Engineer: The target is ribosome-binding factor A from an unclassified Spirochaetota bacterium: MDYRTQKLEELIKEKLSLLLVKGLKDPRLLDSFITILDVKLARDGRSAKVIISVIGSEKEKSDAIRGFESARGFIQMKIGKELRVKYIPHLYFQLDDETEDRVRLVHRLIELERGEE

The starting nanobody, numbered sequentially along its chain, is: QVQLQESGGGLVQAGGSLRLSCTYSGQISSIDGFGWFRQAPGKERETVATIKLDNGKTQYADAVKGRFTISRDNAKDTVYLEMNSLKPEDTAVYYCASIRSRGLYDLLNNWGQGTQVTVSS

This is the structural model for those sequences.
Amino acid sequence: MDYRTQKLEELIKEKLSLLLVKGLKDPRLLDSFITILDVKLARDGRSAKVIISVIGSEKEKSDAIRGFESARGFIQMKIGKELRVKYIPHLYFQLDDETEDRVRLVHRLIELERGEE
Amino acid sequence: QVQLQESGGGLVQAGGSLRLSCTYSGQISSIDGFGWFRQAPGKERETVATIKLDNGKTQYADAVKGRFTISRDNAKDTVYLEMNSLKPEDTAVYYCASIRSRGLYDLLNNWGQGTQVTVSS
């Protein structure tokens, strides 16, 4: 129950939101309506769950997740520089309106649209 | 803050057409786009179509693609949803909303009152 944990979550949320405005070039992120709703650090501080909200159909939602996952390394590097932390947490991206069934459906739709399985 | 007013709903036979209008007013400097959403009885509200203000890019739900067209008339401060080849499953209350993105916590913070569309067989 550390006040520093909450401050770090808010800093990651703020920096990621700013990066979304003018640091990410993936069309799946640029052409979509996306906001960062929340960041939840794991107890060990080595990973963080990033909750995103996306306006669009199932395709736009799945494309946004794929865009964030593709840019994960770049995002982590940029945020790490700005936060001056020894280790930036590994970021996991999830949709706001998830249930386990919905998350699984979105991932299956991504695979089907790409022709993968 | 943006204020929104929908109109154009009604009863129509399957195969028919309808055009919804959403007139907006107020400060749009923080608005990145508009969208049409719908909610059928017993179902969750779903995205129908969106349009971005900066480049005019549109998105559509699969269920309406090829039948519905979202557009914006800047001179009239109005967003339209042109609905063709209507089906009974399109029956819902349709809502217009302004969309804020990037650097904001709440994408959908201004909604209209909704307009009922009923498609009969």

Analyst: All structures and effects on binding here are computed rather than measured, so they may be mistaken.

Engineer: Does combining Q59N, L104Y and D106N strengthen the nanobody's binding?

Analyst: Yes, it is predicted to, and this becomes the working design. In CDR2, N59 keeps the hydrogen bond to the backbone of target D31 and adds one to target E60. In CDR3, L104 only grazed target T35, whereas Y104 lies against the target's helix at S17 and L18. Position 106, previously without a steady contact, now packs on target F33 and hydrogen-bonds with I34 and T35. The pose also shifts, bringing binder Y105 onto target T35 and L37, so no single replacement can take the credit.

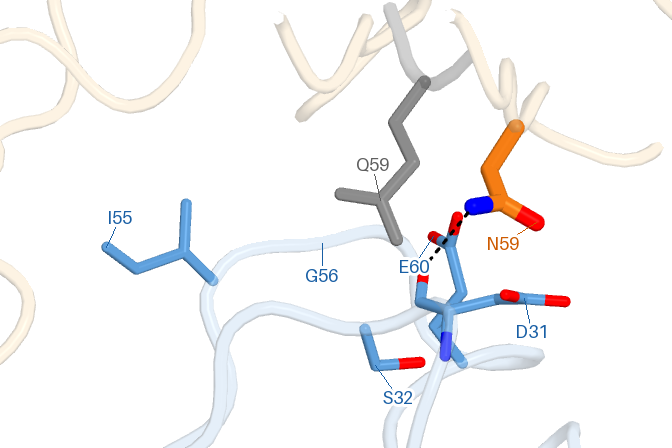
Q59N near target D31, S32 and E60, with the old side chain gray, the new one orange and target residues blue. Throughout, dashed lines are the polar contacts of just the one model drawn; only those that persist from model to model count as bonds in the text.

Engineer: Can a candidate with G33L, N59R and L107V out-bind the working design?

Analyst: No, it is predicted to fall far short, with no reliable pose. Binder G33 in CDR1 and L107 in CDR3 only brushed the target, while N59 bonded to target D31 and E60. A long arginine may not reproduce those bonds, or leucine may crowd the space left by glycine, but the causes can't be separated.

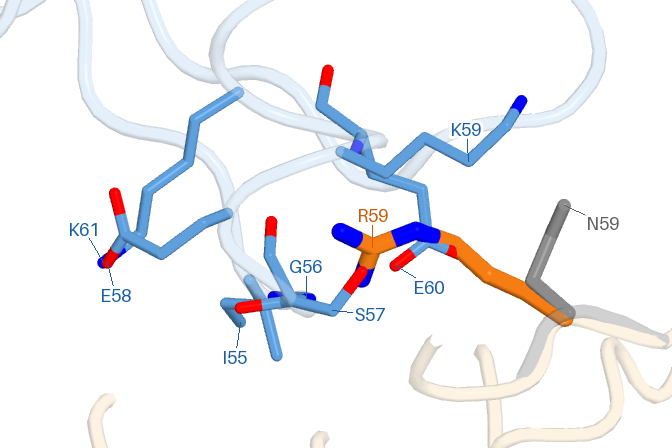
N59R laid onto the earlier pose, near target K59, E60 and K61.

Engineer: Could D32Q, I99Q and R100G weaken the interaction?

Analyst: Yes, they likely weaken it greatly, and no convincing complex emerges. Binder D32 and R100 had little or no target contact, but I99 in CDR3 packed on target F33 and I55. Polar glutamine plausibly suits that hydrophobic patch poorly, although glycine at 100 could also loosen the loop.

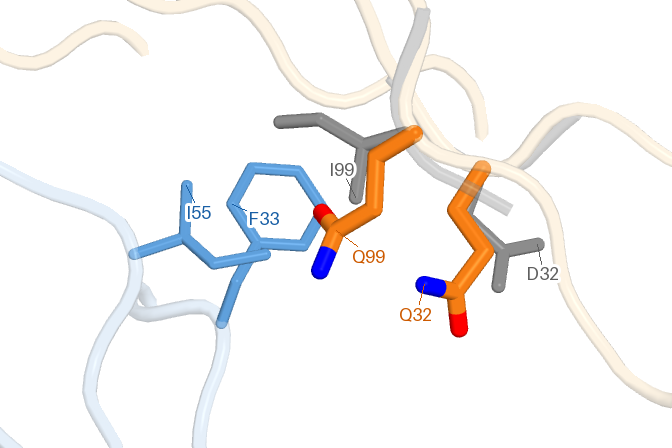
I99Q and D32Q laid onto the earlier pose, with target F33 and I55.

Engineer: Does L107F strengthen binding?

Analyst: Yes, the prediction improves, and the working design takes on F107. Leucine scarcely reached target I55, whereas phenylalanine packs against target V103, H107 and I110. The larger ring probably covers surface that leucine left exposed. Binder Y104 also gains contact with target V21.

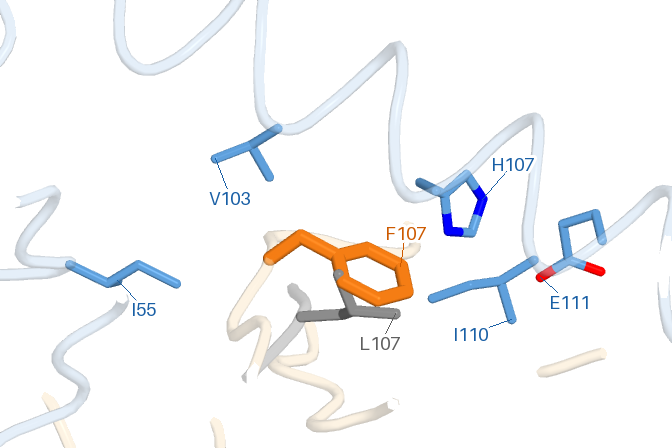
L107F with target I55, V103, H107 and I110.

Engineer: Can the L108Y candidate out-bind the working design?

Analyst: No, it falls far behind in the prediction and has no dependable pose. Binder L108 in CDR3 rested on target I55. Since this replacement comes alone, a reasonable inference is that the site cannot accommodate a long ring with a polar tip.

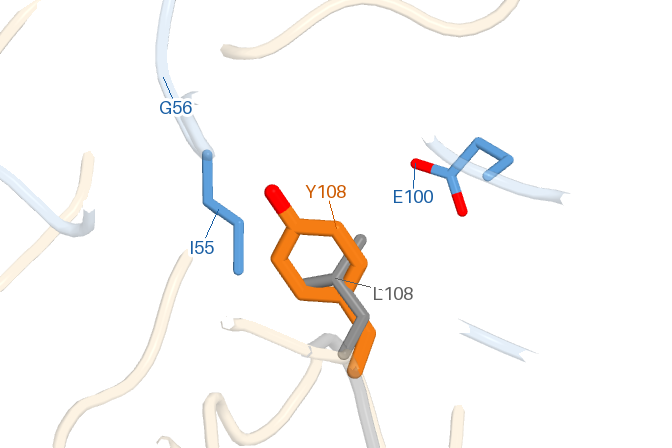
L108Y laid onto the earlier pose, near target I55, G56 and E100.

Engineer: Could Y105L with F107T weaken the interaction?

Analyst: Yes, a large loss is expected. Binder Y105 hydrogen-bonded to target K13 and packed on T35, L37 and V106, and leucine retains only T35. Threonine at 107 gives up the ring's contacts and just skims target I55. Both replacements shrink the contact surface of CDR3, which probably explains the drop.

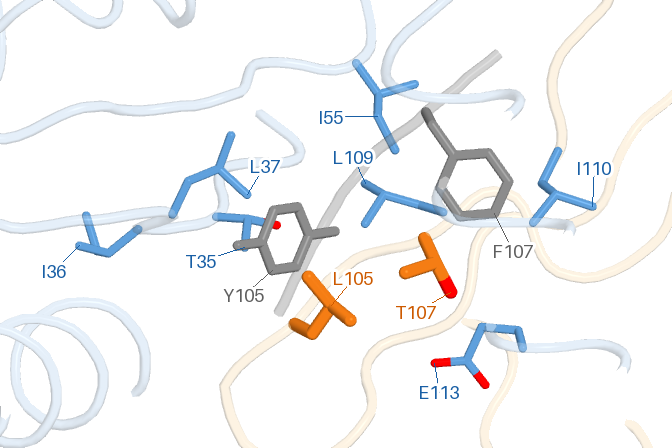
Y105L and F107T with target T35, L37, I55 and I110.

Engineer: Does pairing D32R with L108I strengthen binding?

Analyst: Yes, it is predicted to, and both join the working design. Binder residue 32 hardly meets target F33 before or after, and I108 packs on target I55 as leucine did. A hydrogen bond from binder N59 to target E60 reappears. The changed charge or isoleucine's branching might help, but the contacts don't settle why.

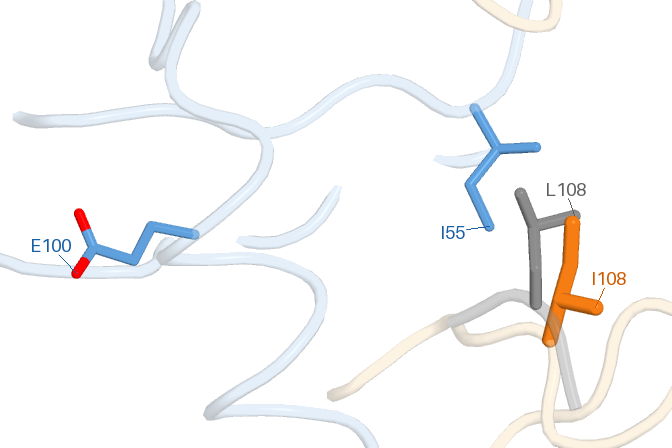
L108I with target I55 and E100.

Engineer: Can Y104I with I108V out-bind the working design?

Analyst: No, its predicted binding is weaker. Binder Y104 spanned S17, L18 and V21 on the target's helix, while isoleucine reaches only S17. V108 still meets target I55, though with a carbon fewer. The lost helix coverage is the more visible explanation, but valine may contribute.

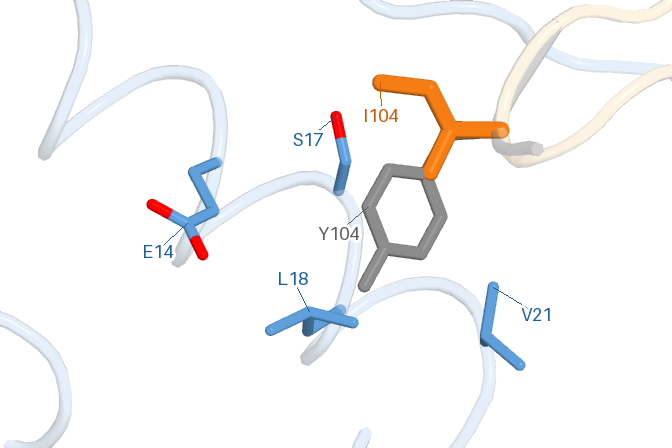
Y104I with target S17, L18 and V21.

Engineer: Could Y105P weaken the interaction?

Analyst: Yes, it likely weakens it severely, leaving no trustworthy pose. Proline cannot supply the tyrosine's bond to target K13 and has little reach for packing on T35 and L37. It also restricts the backbone, which may distort CDR3 around its neighboring contacts.

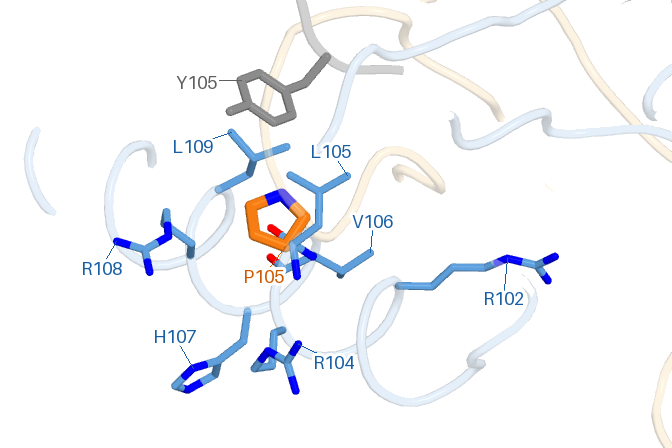
Y105P laid onto the earlier pose, near target L105, V106 and L109.

Engineer: Does N109T strengthen binding?

Analyst: No, predicted binding stays about the same, so N109 remains. Neither asparagine nor threonine holds a steady target contact at this CDR3 position, so exchanging one small polar side chain for another probably matters little.

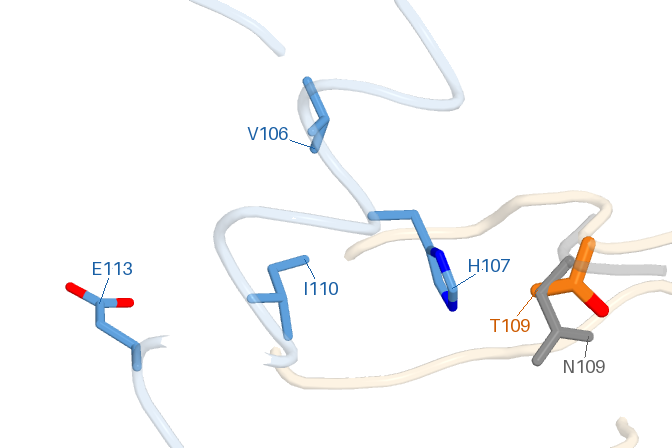
N109T near target H107, I110 and E113.

Engineer: Can a candidate with R32F, Y105M and F107R out-bind the working design?

Analyst: No, it is computed to be much weaker. Methionine at 105 keeps target T35 but loses K13 and L37. Binder positions 32 and 107 make only glancing contact before and after, since F107's earlier packing is no longer evident in the working design. The pose shifts, and binder N59 loses its bond to target E60. Losing the tyrosine is a plausible cause, though it isn't isolated.

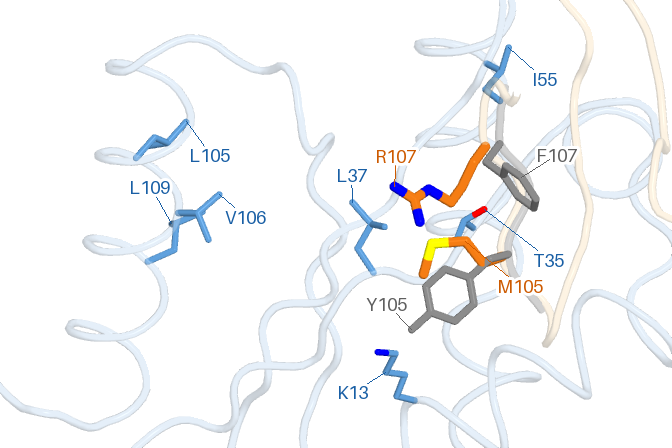
Y105M and F107R with target K13, T35, L37 and I55.

Engineer: Could N109L weaken the interaction?

Analyst: Unlikely; the prediction stays similar, and the working design is unchanged. Unlike asparagine, leucine packs on target I110, E113 and R114, with a backbone hydrogen bond to R114. Binder R100 gains a salt bridge to target E113, and F107 picks up packing nearby. These extra contacts bring no clear predicted benefit, so a larger interface is not automatically a better one.

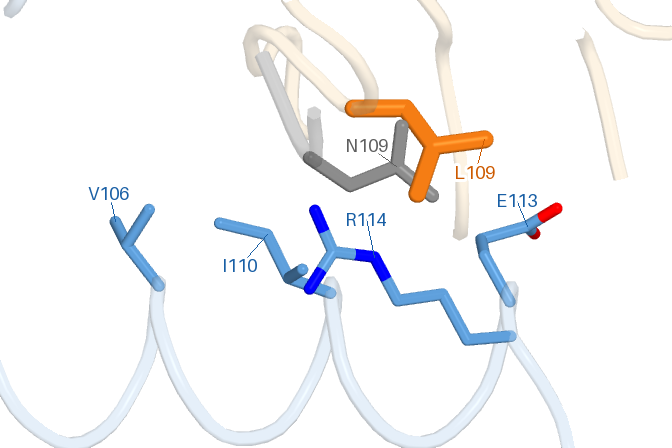
N109L with target I110, E113 and R114.

Engineer: Does I99L with R102G strengthen binding?

Analyst: No, predicted binding gets far weaker, with no credible pose. Binder I99 sat against target F33 and I55, and R102 formed a salt bridge with target E116. Glycine removes that charge and makes CDR3 more flexible, while leucine changes the shape presented to the hydrophobic patch. Either could be responsible.

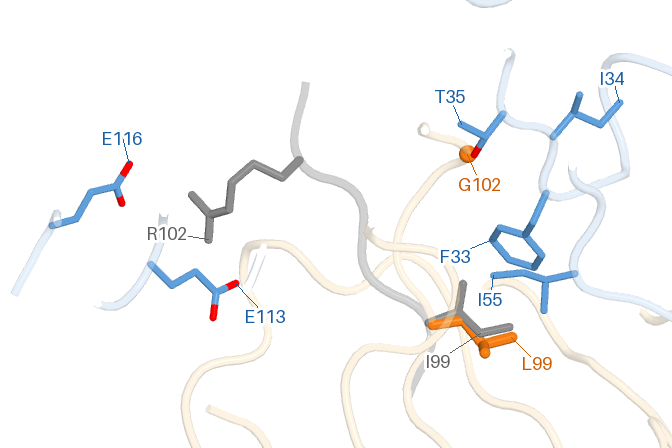
R102G and I99L laid onto the earlier pose, with target F33, I55 and E116.

Engineer: Can N59Q with N106D out-bind the working design?

Analyst: No, it is expected to fall short. Q59 keeps the bond to target D31 but trades the one to E60 for one to S32. D106 keeps the packing on target F33 and the backbone bond to T35, yet loses the bond to the backbone of I34. Asparagine's amide can donate a hydrogen bond to a backbone carbonyl and aspartate's carboxylate cannot, which may explain the loss.

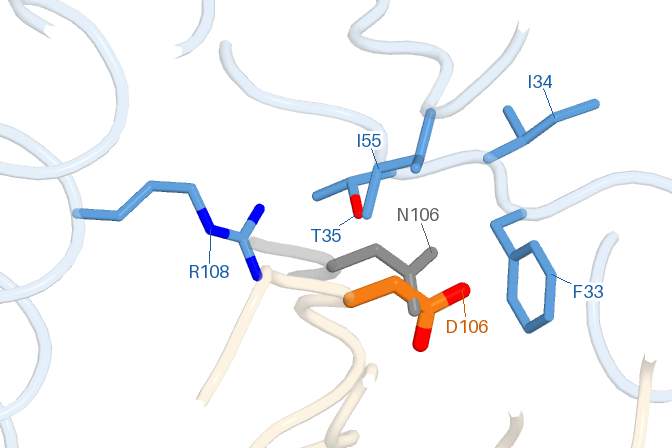
N106D with target F33, I34 and T35.

Engineer: Could K52R, Y104F and Y105T weaken the interaction?

Analyst: Unlikely; the modelled binding stays similar, and they are not carried forward. In CDR2, R52 keeps lysine's packing on target D31 and F33 and adds a bond to the backbone of S32. F104 covers the same helix residues as tyrosine, suggesting that the ring matters more than the hydroxyl. T105 loses target K13 and L37 but packs on T35 and L109. Tyrosine at 105 is therefore replaceable in this combination, though gains and losses may be cancelling.

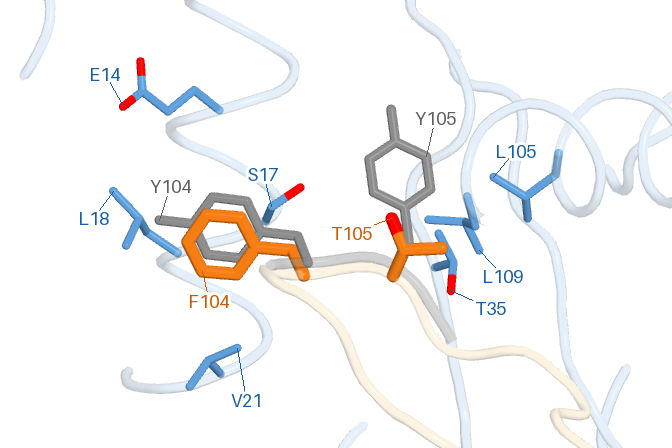
Y104F and Y105T with target S17, L18, V21, T35 and L109.

Engineer: Does N59Q alone strengthen binding?

Analyst: No, it is predicted to stay about level, so N59 stays. Glutamine again bonds to target D31 and S32 and packs on E60, apparently a fair exchange for asparagine's bonds. This points to N106D as the likely cause of the loss when the two were paired.

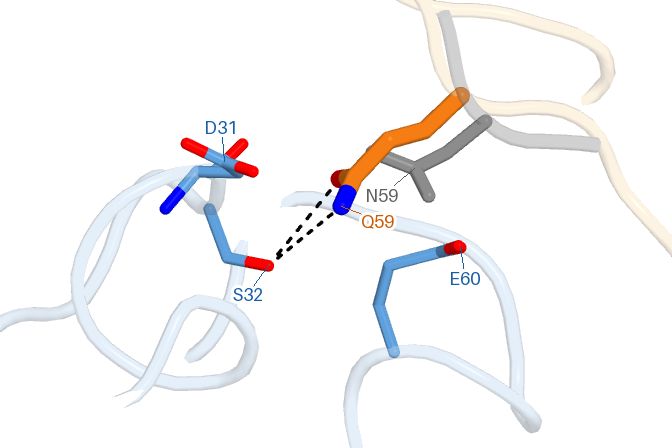
N59Q with target D31, S32 and E60.

Engineer: Can K52L with Y105G out-bind the working design?

Analyst: No, it falls far short in the prediction. L52 still packs on target D31 and F33, but G105 loses the tyrosine's contacts and only grazes target I34 and T35. The pose shifts, separating binder N59 from the backbone of target D31 and binder Y104 from target V21. New contacts from binder R32 to target L30, S32 and F33 do not compensate. The missing side chain at 105 is the likelier cause, although the lost charge at 52 may contribute.

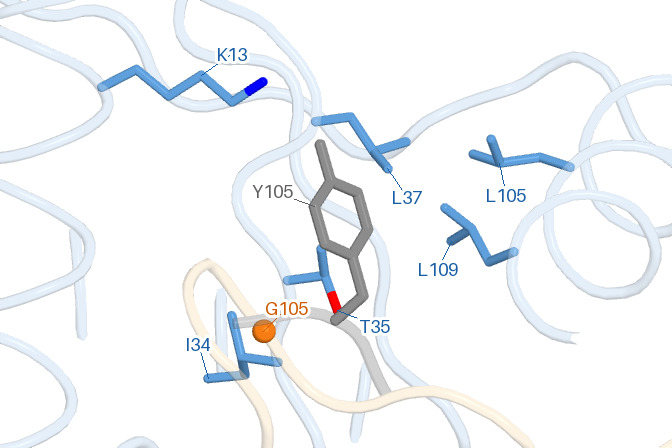
Y105G with target K13, I34, T35 and L37.

Engineer: Which design is best overall?

Analyst: The working design carrying D32R, Q59N, L104Y, D106N, L107F and L108I. It is predicted to bind far better than the start, and its interface is modelled with confidence.

Its sequence is: QVQLQESGGGLVQAGGSLRLSCTYSGQISSIRGFGWFRQAPGKERETVATIKLDNGKTNYADAVKGRFTISRDNAKDTVYLEMNSLKPEDTAVYYCASIRSRGYYNFINNWGQGTQVTVSS

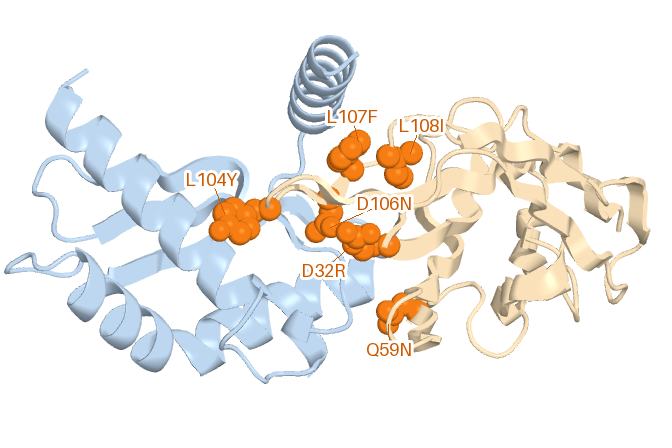
The final complex, with the target pale blue, the binder pale orange and side chains that differ from the start as orange spheres.

Engineer: What does this target want from a binder?

Analyst: The predictions favor hydrophobic cover for target F33 and I55, supplied by binder I99 and a compact aliphatic residue such as isoleucine at 108. They favor an aromatic ring at 104 against the target's helix, and asparagine at 106 to bond with the strand at target I34 and T35. Tyrosine is the best-supported choice at 105, reaching target K13, T35 and L37, although threonine is tolerated in one combination. Phenylalanine is preferred to leucine at 107, even though its contacts vary.

Around that core, the favored designs keep lysine or arginine at 52 against target D31 and F33, an amide at 59 bonding to the backbone of D31, and R102 paired with target E116. Binder K57 also rests on target D31 and framework T47 on target G56, but neither is varied. Position 109 appears permissive.

The clearest things to avoid are proline at 105 and tyrosine at 108, followed by aspartate at 106. Combinations that replace I99, or remove the ring at 104 or 107, also fare poorly in the predictions, though there the blame is shared among replacements.